A phenylalanine set in a β-strand, between an alanine and an arginine, is the most distinctive residue of the site considered here. The target is the Nudix hydrolase domain of Nudix hydrolase 7 from Arabidopsis thaliana.

Target sequence: SHVVGAGALVINKNTKEVLVVQERSGFFKDKNVWKLPTGVINEGEDIWTGVAREVEEETGIIADFVEVLAFRQSHKAILKKKTDMFFLCVLSPRSYDITEQKSEILQAKWMPIQEYVDQPWNKKNEMFKFMAN

The starting design is a minibinder of 65 residues: MTTTLNHPFFTLTLTFDPKTRIVNGLLIVRDPKGELDAYKTTKKLPPADDDDDKDYKFFFRKIPQ

Predicted starting complex, target first:
């Protein structure tokens, strides 16, 4: 079976900020990396249900699904790995008060979009080019 | 070549033409109102040697229905 991942681009258009998280563990825990809320979409749920659930679970932010923006294969193209699909979705927040899920999330915040894009780590993630334009 | 990924709530179909190296993708997904939305993407892949080290990113355009 395939594992489907999704990330949430939750934009406050009035302030031009994006919702970001730092994970308590994982590959990036020591690097001061701010990433988008992400999670796995379950076989029993729509993409819009799953991505909104992950945002609320990690940050307490209730956000409405807007659209699927992009997908990424997580490794080299044309390879036969079954677990490499990741969708990037745009969501519109209904609220802005953050309540972190303390077991997995070290901190969550609203970050200026340009600051998010300019993180050194994001230069390897080609999503950076999309957001700068 | 055509690859279809089925999930209970979405279908992604990718078609790759080795001669042109163009990938066409069609994503069918149910929106919150229960209607099916279609998104498509087209991308010409660079030569294979350039592709081995990088993820491919495909940007969707929503198809009016």
């Amino acid at each position: 079976s395939h594992v489907v991942g999704a990330g949430a681009l939750v934009i406050n258009k009035n302030t031009k900020e994006v919702l970001v998280v730092q994970e308590r563990s994982g590959f990036f825990k020591d690097k001061n990396v701010w990433k988008l809320p992400t999670g796995v979409i379950n076989e029993g749920e729509d993409i819009w249900t799953g991505v909104a659930r992950e945002v609320e679970e990690e940050t307490g932010i209730i956000a409405d699904f807007v659209e699927v923006l992009a997908f990424r294969q997580s490794h080299k193209a044309i390879l036969k790995k079954k677990t490499d699909m990741f969708f990037l979705c745009v969501l519109s927040p209904r609220s802005y008060d953050i309540t972190e899920q303390k077991s997995e999330i070290l901190q969550a915040k609203w970050m200026p979009i340009q600051e998010y894009v300019d993180q050194p780590w994001n230069k390897k993630n080609e999503m950076f080019k999309f957001m700068a334009n | 070549m055509t690859t279809t990924l089925n999930h209970p709530f979405f279908t992604l179909t990718l078609t790759f033409d080795p001669k042109t190296r163009i990938v066409n993708g069609l994503l069918i997904v149910r929106d919150p109102k229960g209607e099916l939305d279609a998104y498509k993407t087209t991308k010409k892949l660079p030569p294979a040697d350039d592709d081995d080290d990088k993820d491919y990113k495909f940007f969707f355009r929503k198809i009016p229905q």

All structures and binding outcomes described here are computed estimates that await experimental testing. Each trial mutates the best design so far, called the template, and is judged against it. Mutations are always in the binder. The first template is the starting design, which cannot be placed on the target with confidence.

## Trial 1: positions 9 and 39

Phe9His + Tyr39Val makes a loop residue more polar and shortens a side chain in the fourth strand. Neither original residue has assignable contacts. The variant is expected to be a weaker binder. It too lacks a reliable placement, so no structural explanation is available.

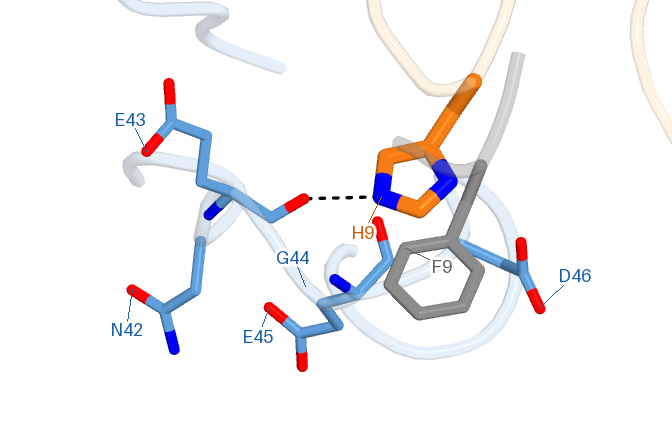
Phe9His, with the old side chain in gray, the new one in orange and target residues Asn42 to Asp46 in blue. These views use one predicted model apiece and draw its polar contacts as dashes; the text goes by what most predictions agree on, which may be fewer bonds.

## Trial 2: positions 7 and 39

His7Trp + Tyr39Leu enlarges a ring in the first strand and removes one from the fourth, again where contacts are unknown. The modelled interface deteriorates, and the binding geometry remains too uncertain to show why.

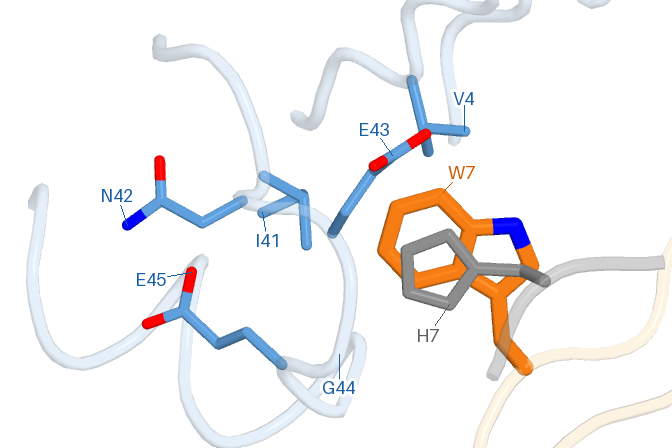
His7Trp, with target residues Val4 and Ile41 to Glu45.

## Trial 3: position 55

Asp55Glu lengthens an acidic side chain in the fifth strand, whose partners are undefined. Predicted binding is essentially unchanged. The extra methylene alone does not settle the binder on the target.

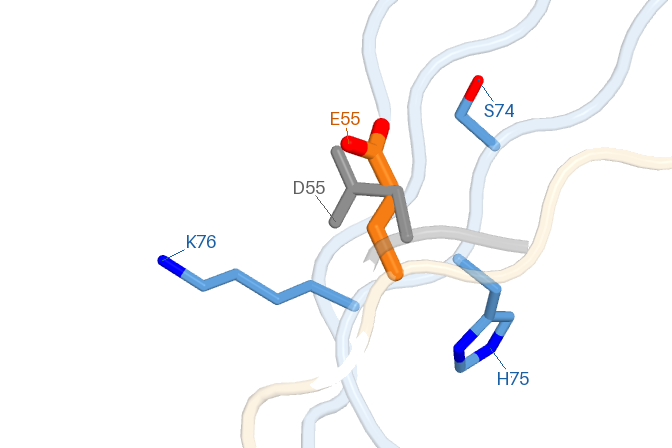
Asp55Glu, with the old binder laid onto the new pose beside target residues Ser74, His75 and Lys76.

## Trial 4: positions 56 and 57

Tyr56His + Lys57Tyr alters the next two residues of that strand, also without defined partners. The modelled interface improves, and the variant becomes the template. The binder now takes a definite position: His56 forms a backbone hydrogen bond with the backbone of target Gln73, and Tyr57 rests against target Arg72. Removing a lysine beside that arginine may relieve charge repulsion and help the strands pair, although the two mutations are not tested separately.

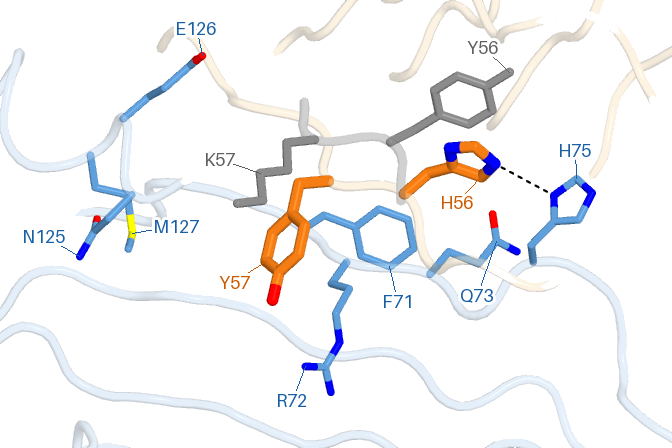
Tyr56His + Lys57Tyr, with target residues including Phe71, Arg72, Gln73 and Glu126.

## Trial 5: positions 52 and 58

In Asp52Trp + Phe58Val, the original aspartate only grazes target His75, while the phenylalanine holds target Phe71 through both packing and a hydrogen bond between backbones. This design is expected to be a much weaker binder, and its placement becomes uncertain. Valine suits a strand but probably cannot replace the ring's broad hydrophobic contact. The bulky tryptophan may also contribute.

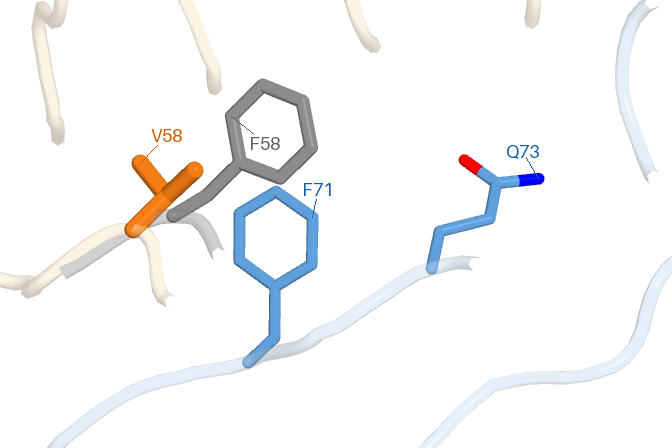
Phe58Val, with target residues Phe71 and Gln73.

## Trial 6: positions 32 and 39

Pro32Met + Tyr39Arg replaces a loop proline lying against target Trp48 and Phe65, and a tyrosine that touches target Glu67 and Val68 and hydrogen-bonds to the latter's backbone. The modelled interface deteriorates sharply, leaving no dependable pose. Proline stiffens loops and packs well on aromatic rings, while tyrosine combines a flat surface with a hydrogen-bond donor, so either loss could be responsible.

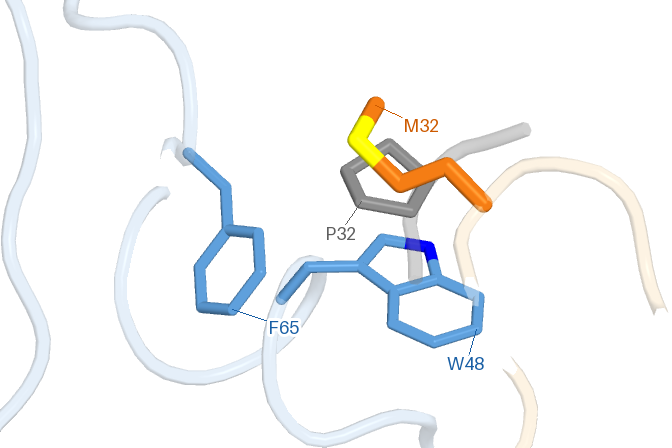
Pro32Met, with target residues Trp48 and Phe65.

## Trial 7: positions 53 and 56

Asp53Phe + His56Met changes a residue at the fringe of target His75 and another paired with the backbone of target Gln73. The modelled interface holds level, and the template is retained. Phe53 now packs against target His75 and Met56 keeps the backbone bond, which needs no particular side chain. Elsewhere, new packing may be offset by losses, including binder Arg30's salt bridge with target Asp46.

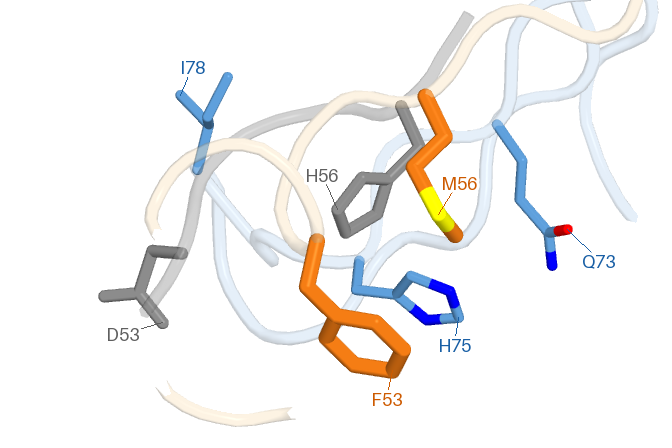
Asp53Phe + His56Met, with target residues Gln73, His75 and Ile78.

## Trial 8: position 52

Asp52Asn neutralizes a loop residue in glancing contact with target His75. The variant is expected to bind about as well as the template and is not carried forward. The asparagine packs against that histidine and hydrogen-bonds to it, but such a bond may gain little if it merely replaces one with water.

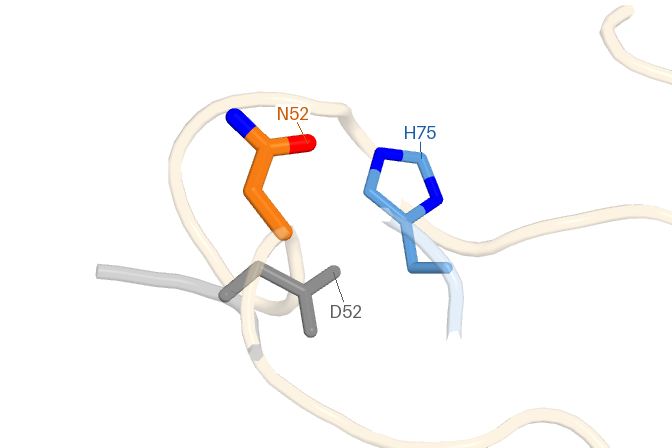
Asp52Asn, with the old binder laid onto the new pose beside target His75.

## Trial 9: positions 9 and 30

Phe9Tyr + Arg30His acts on two neighbours of an acidic target loop. The phenylalanine lies along target Gly44, Glu45 and Asp46; the arginine forms a salt bridge with target Asp46 and a backbone hydrogen bond to target Trp48. A weaker binder is expected, with no trustworthy placement. Histidine, shorter and mostly neutral, would probably lose the salt bridge, but the added hydroxyl at position 9 could equally be the cause.

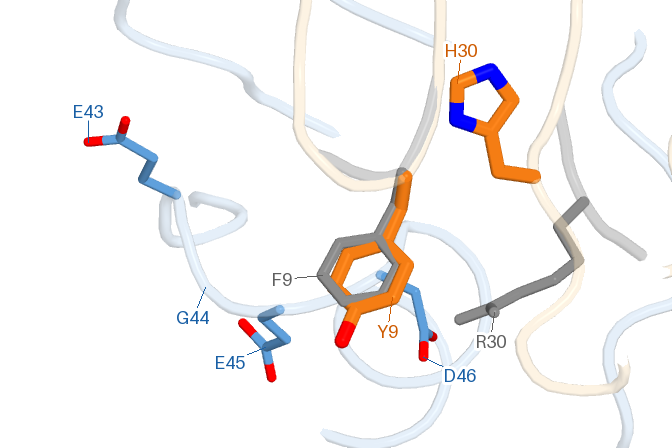
Phe9Tyr + Arg30His, with target residues Glu43 to Asp46.

## Trial 10: positions 30 and 57

Arg30Val + Tyr57Ile replaces the same salt-bridging arginine, along with the tyrosine resting on target Arg72. Predicted binding scarcely moves, so the template stands. Val30 keeps the backbone bond to target Trp48, and Ile57 touches target Arg72, Glu126 and Met127. The salt bridge thus appears dispensable, unless the isoleucine compensates, which cautions against blaming its loss alone for trial 9.

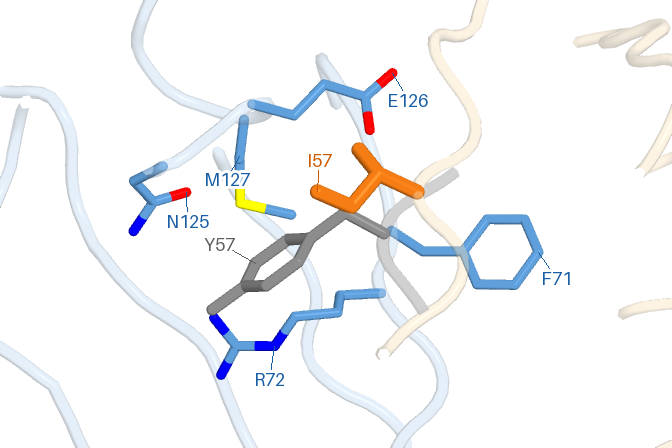
Tyr57Ile, with target residues including Arg72, Glu126 and Met127.

## Trial 11: positions 39 and 60

Tyr39Ile + Phe60Asp exchanges the tyrosine bonded to target Val68 and a phenylalanine that spans target Val68 to Phe71, pairing with the backbone of target Leu69. The modelled interface deteriorates severely, and the binder is no longer reliably positioned. A carboxylate is likely to be costly against this nonpolar patch, though its effect cannot be separated from the loss of the tyrosine.

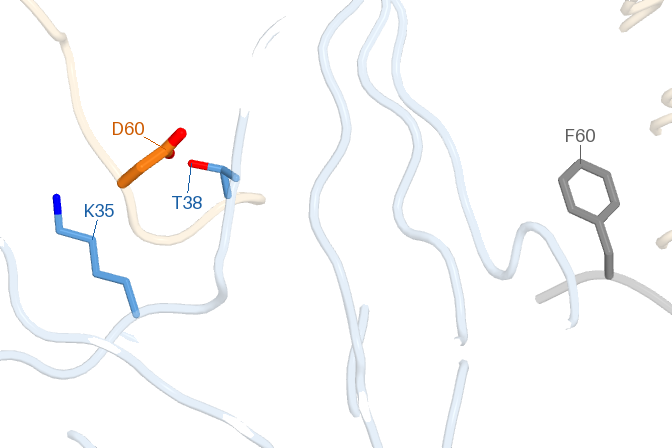
Phe60Asp, with the old binder laid onto the new pose beside target Lys35 and Thr38.

## Trial 12: positions 10 and 55

In Phe10Tyr + Asp55Glu, the original ring sits against target Val4, Ile47 and Phe87, while the aspartate touches target Ser74 and forms a salt bridge with target Arg72. The result is expected to be a stronger binder and becomes the template. Tyr10 keeps the same partners, and Glu55 retains the salt bridge while also reaching target Gln73. Binder Phe16 and Leu45 gain packing against target Leu79 and His75, respectively. Since Asp55Glu alone makes little difference in trial 3, the tyrosine may matter more, though its contacts do not reveal why.

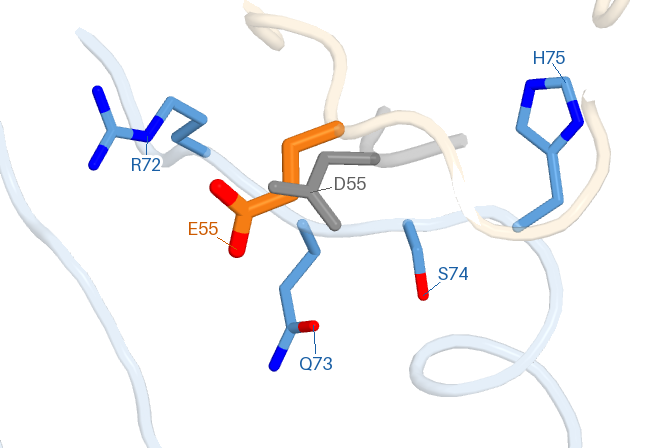
Asp55Glu, with target residues Arg72 to His75.

## Trial 13: position 60

Phe60Leu substitutes an aliphatic side chain for the ring covering target Val68, Leu69, Ala70 and Phe71. With this single mutation the modelled interface improves, and leucine is carried forward. It touches the same residues and preserves the backbone bond with target Leu69. A plausible reading is that the patch suits a hydrophobic group and accommodates the smaller leucine more comfortably than a rigid ring.

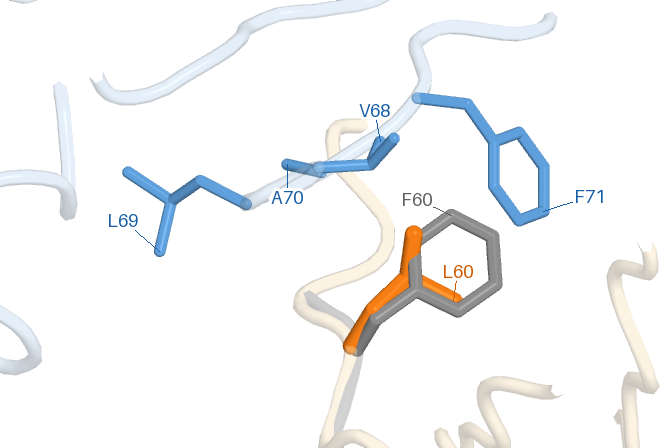
Phe60Leu, with target residues Val68 to Phe71.

## Trial 14: positions 16 and 39

Phe16Asn + Tyr39Phe puts an amide in place of the ring touching target Leu79, and removes the hydroxyl from the tyrosine bonded to the backbone of target Val68. The variant is expected to be a far weaker binder, and its contacts cannot be assigned. Phenylalanine cannot make that hydrogen bond, and asparagine is a poor partner for leucine, so both mutations may contribute.

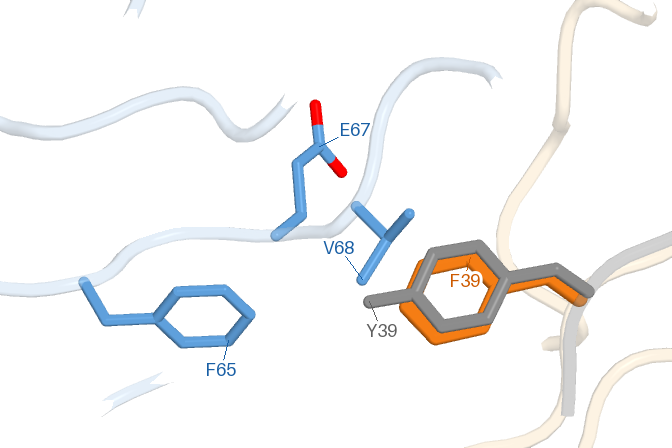
Tyr39Phe, with target residues Phe65, Glu67 and Val68.

## Trial 15: position 55

Glu55Asp shortens the acid that lies along target Arg72, Gln73 and Ser74. The modelled interface is neither better nor worse to any clear degree, and the template keeps glutamate. Aspartate maintains the salt bridge with target Arg72 and hydrogen-bonds to the backbone of target Ser74. Either acid seems to serve, which further suggests that Phe10Tyr underlies the gain in trial 12.

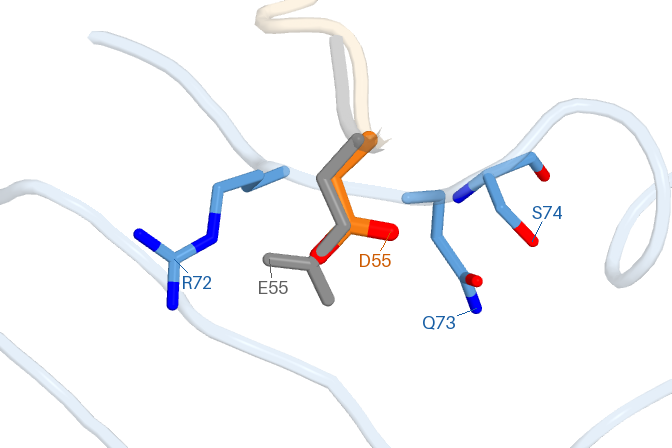
Glu55Asp, with target residues Arg72, Gln73 and Ser74.

## Trial 16: positions 9 and 57

Phe9Ala + Tyr57Met removes two rings, one lying along target Gly44 to Asp46, the other packed against and hydrogen-bonded to target Arg72. The modelled interface improves greatly, and both mutations enter the template. Ala9 only brushes target Glu45 and Ile47, Met57 contacts target Ala70 and Arg72, and binder Lys43 gains a salt bridge with target Glu126. Alanine may ease crowding at the acidic loop, and flexible methionine may fit more closely along the target strand, but neither effect is isolated.

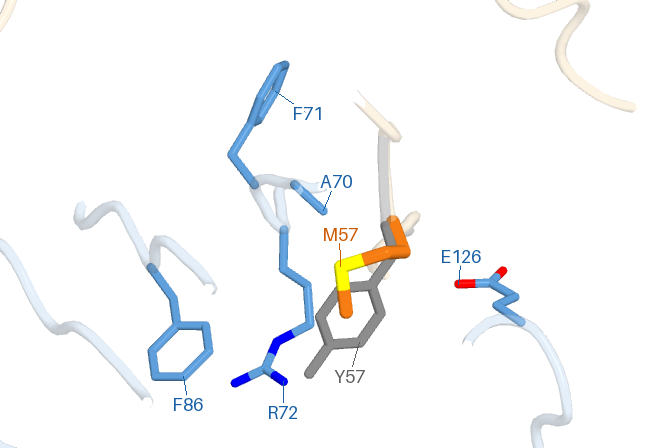
Tyr57Met, with target residues including Ala70, Phe71, Arg72 and Glu126.

## The best design and what the target favors

The design from trial 16 ranks highest, carrying Phe9Ala + Phe10Tyr + Asp55Glu + Tyr56His + Lys57Met + Phe60Leu. Its interface is confidently modelled, and it is expected to be a much stronger binder than the starting design.

Final sequence: MTTTLNHPAYTLTLTFDPKTRIVNGLLIVRDPKGELDAYKTTKKLPPADDDDDKEHMFFLRKIPQ

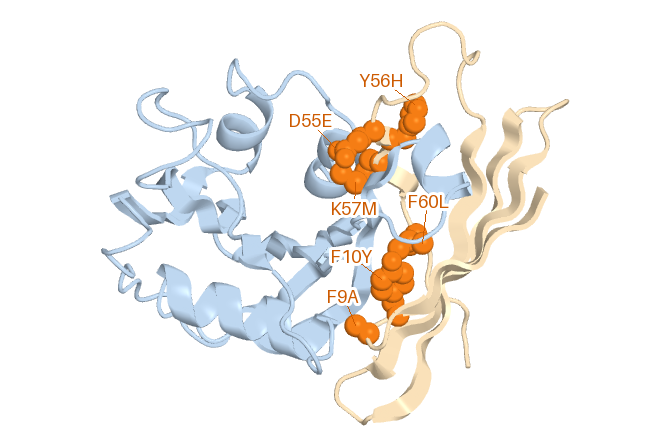
The whole final complex, with the target in pale blue, the binder in pale orange and side chains that differ from the start as orange spheres.

The predictions favor a binder that pairs with the target's strand, with the backbones of binder positions 56, 58 and 60 bonded to target Gln73, Phe71 and Leu69. Along this segment they favor either acid at 55 to meet target Arg72, an uncharged packing residue such as methionine at 57, phenylalanine at 58 and leucine at 60. Binder Leu12, Thr41, Phe58 and Leu60 all gather around target Phe71, the central phenylalanine of the site.

Around this core, the preferred binder has a small residue at 9, tyrosine at 10 against target His2, Val4, Met85 and Phe87, phenylalanine at 16 against target Leu79, proline at 32 against target Trp48 and Phe65, and tyrosine at 39 bonded to target Val68. Added contacts with target His75 from binder positions 52 and 53 bring no evident predicted benefit.

The predictions argue against lysine at 57, a small side chain at 58, an acid at 60 and a polar residue at 16, and every variant that replaces binder Tyr39 ranks lower. These cautions all come from paired mutations, so they are less certain than the preference for leucine over phenylalanine at 60, which is tested alone.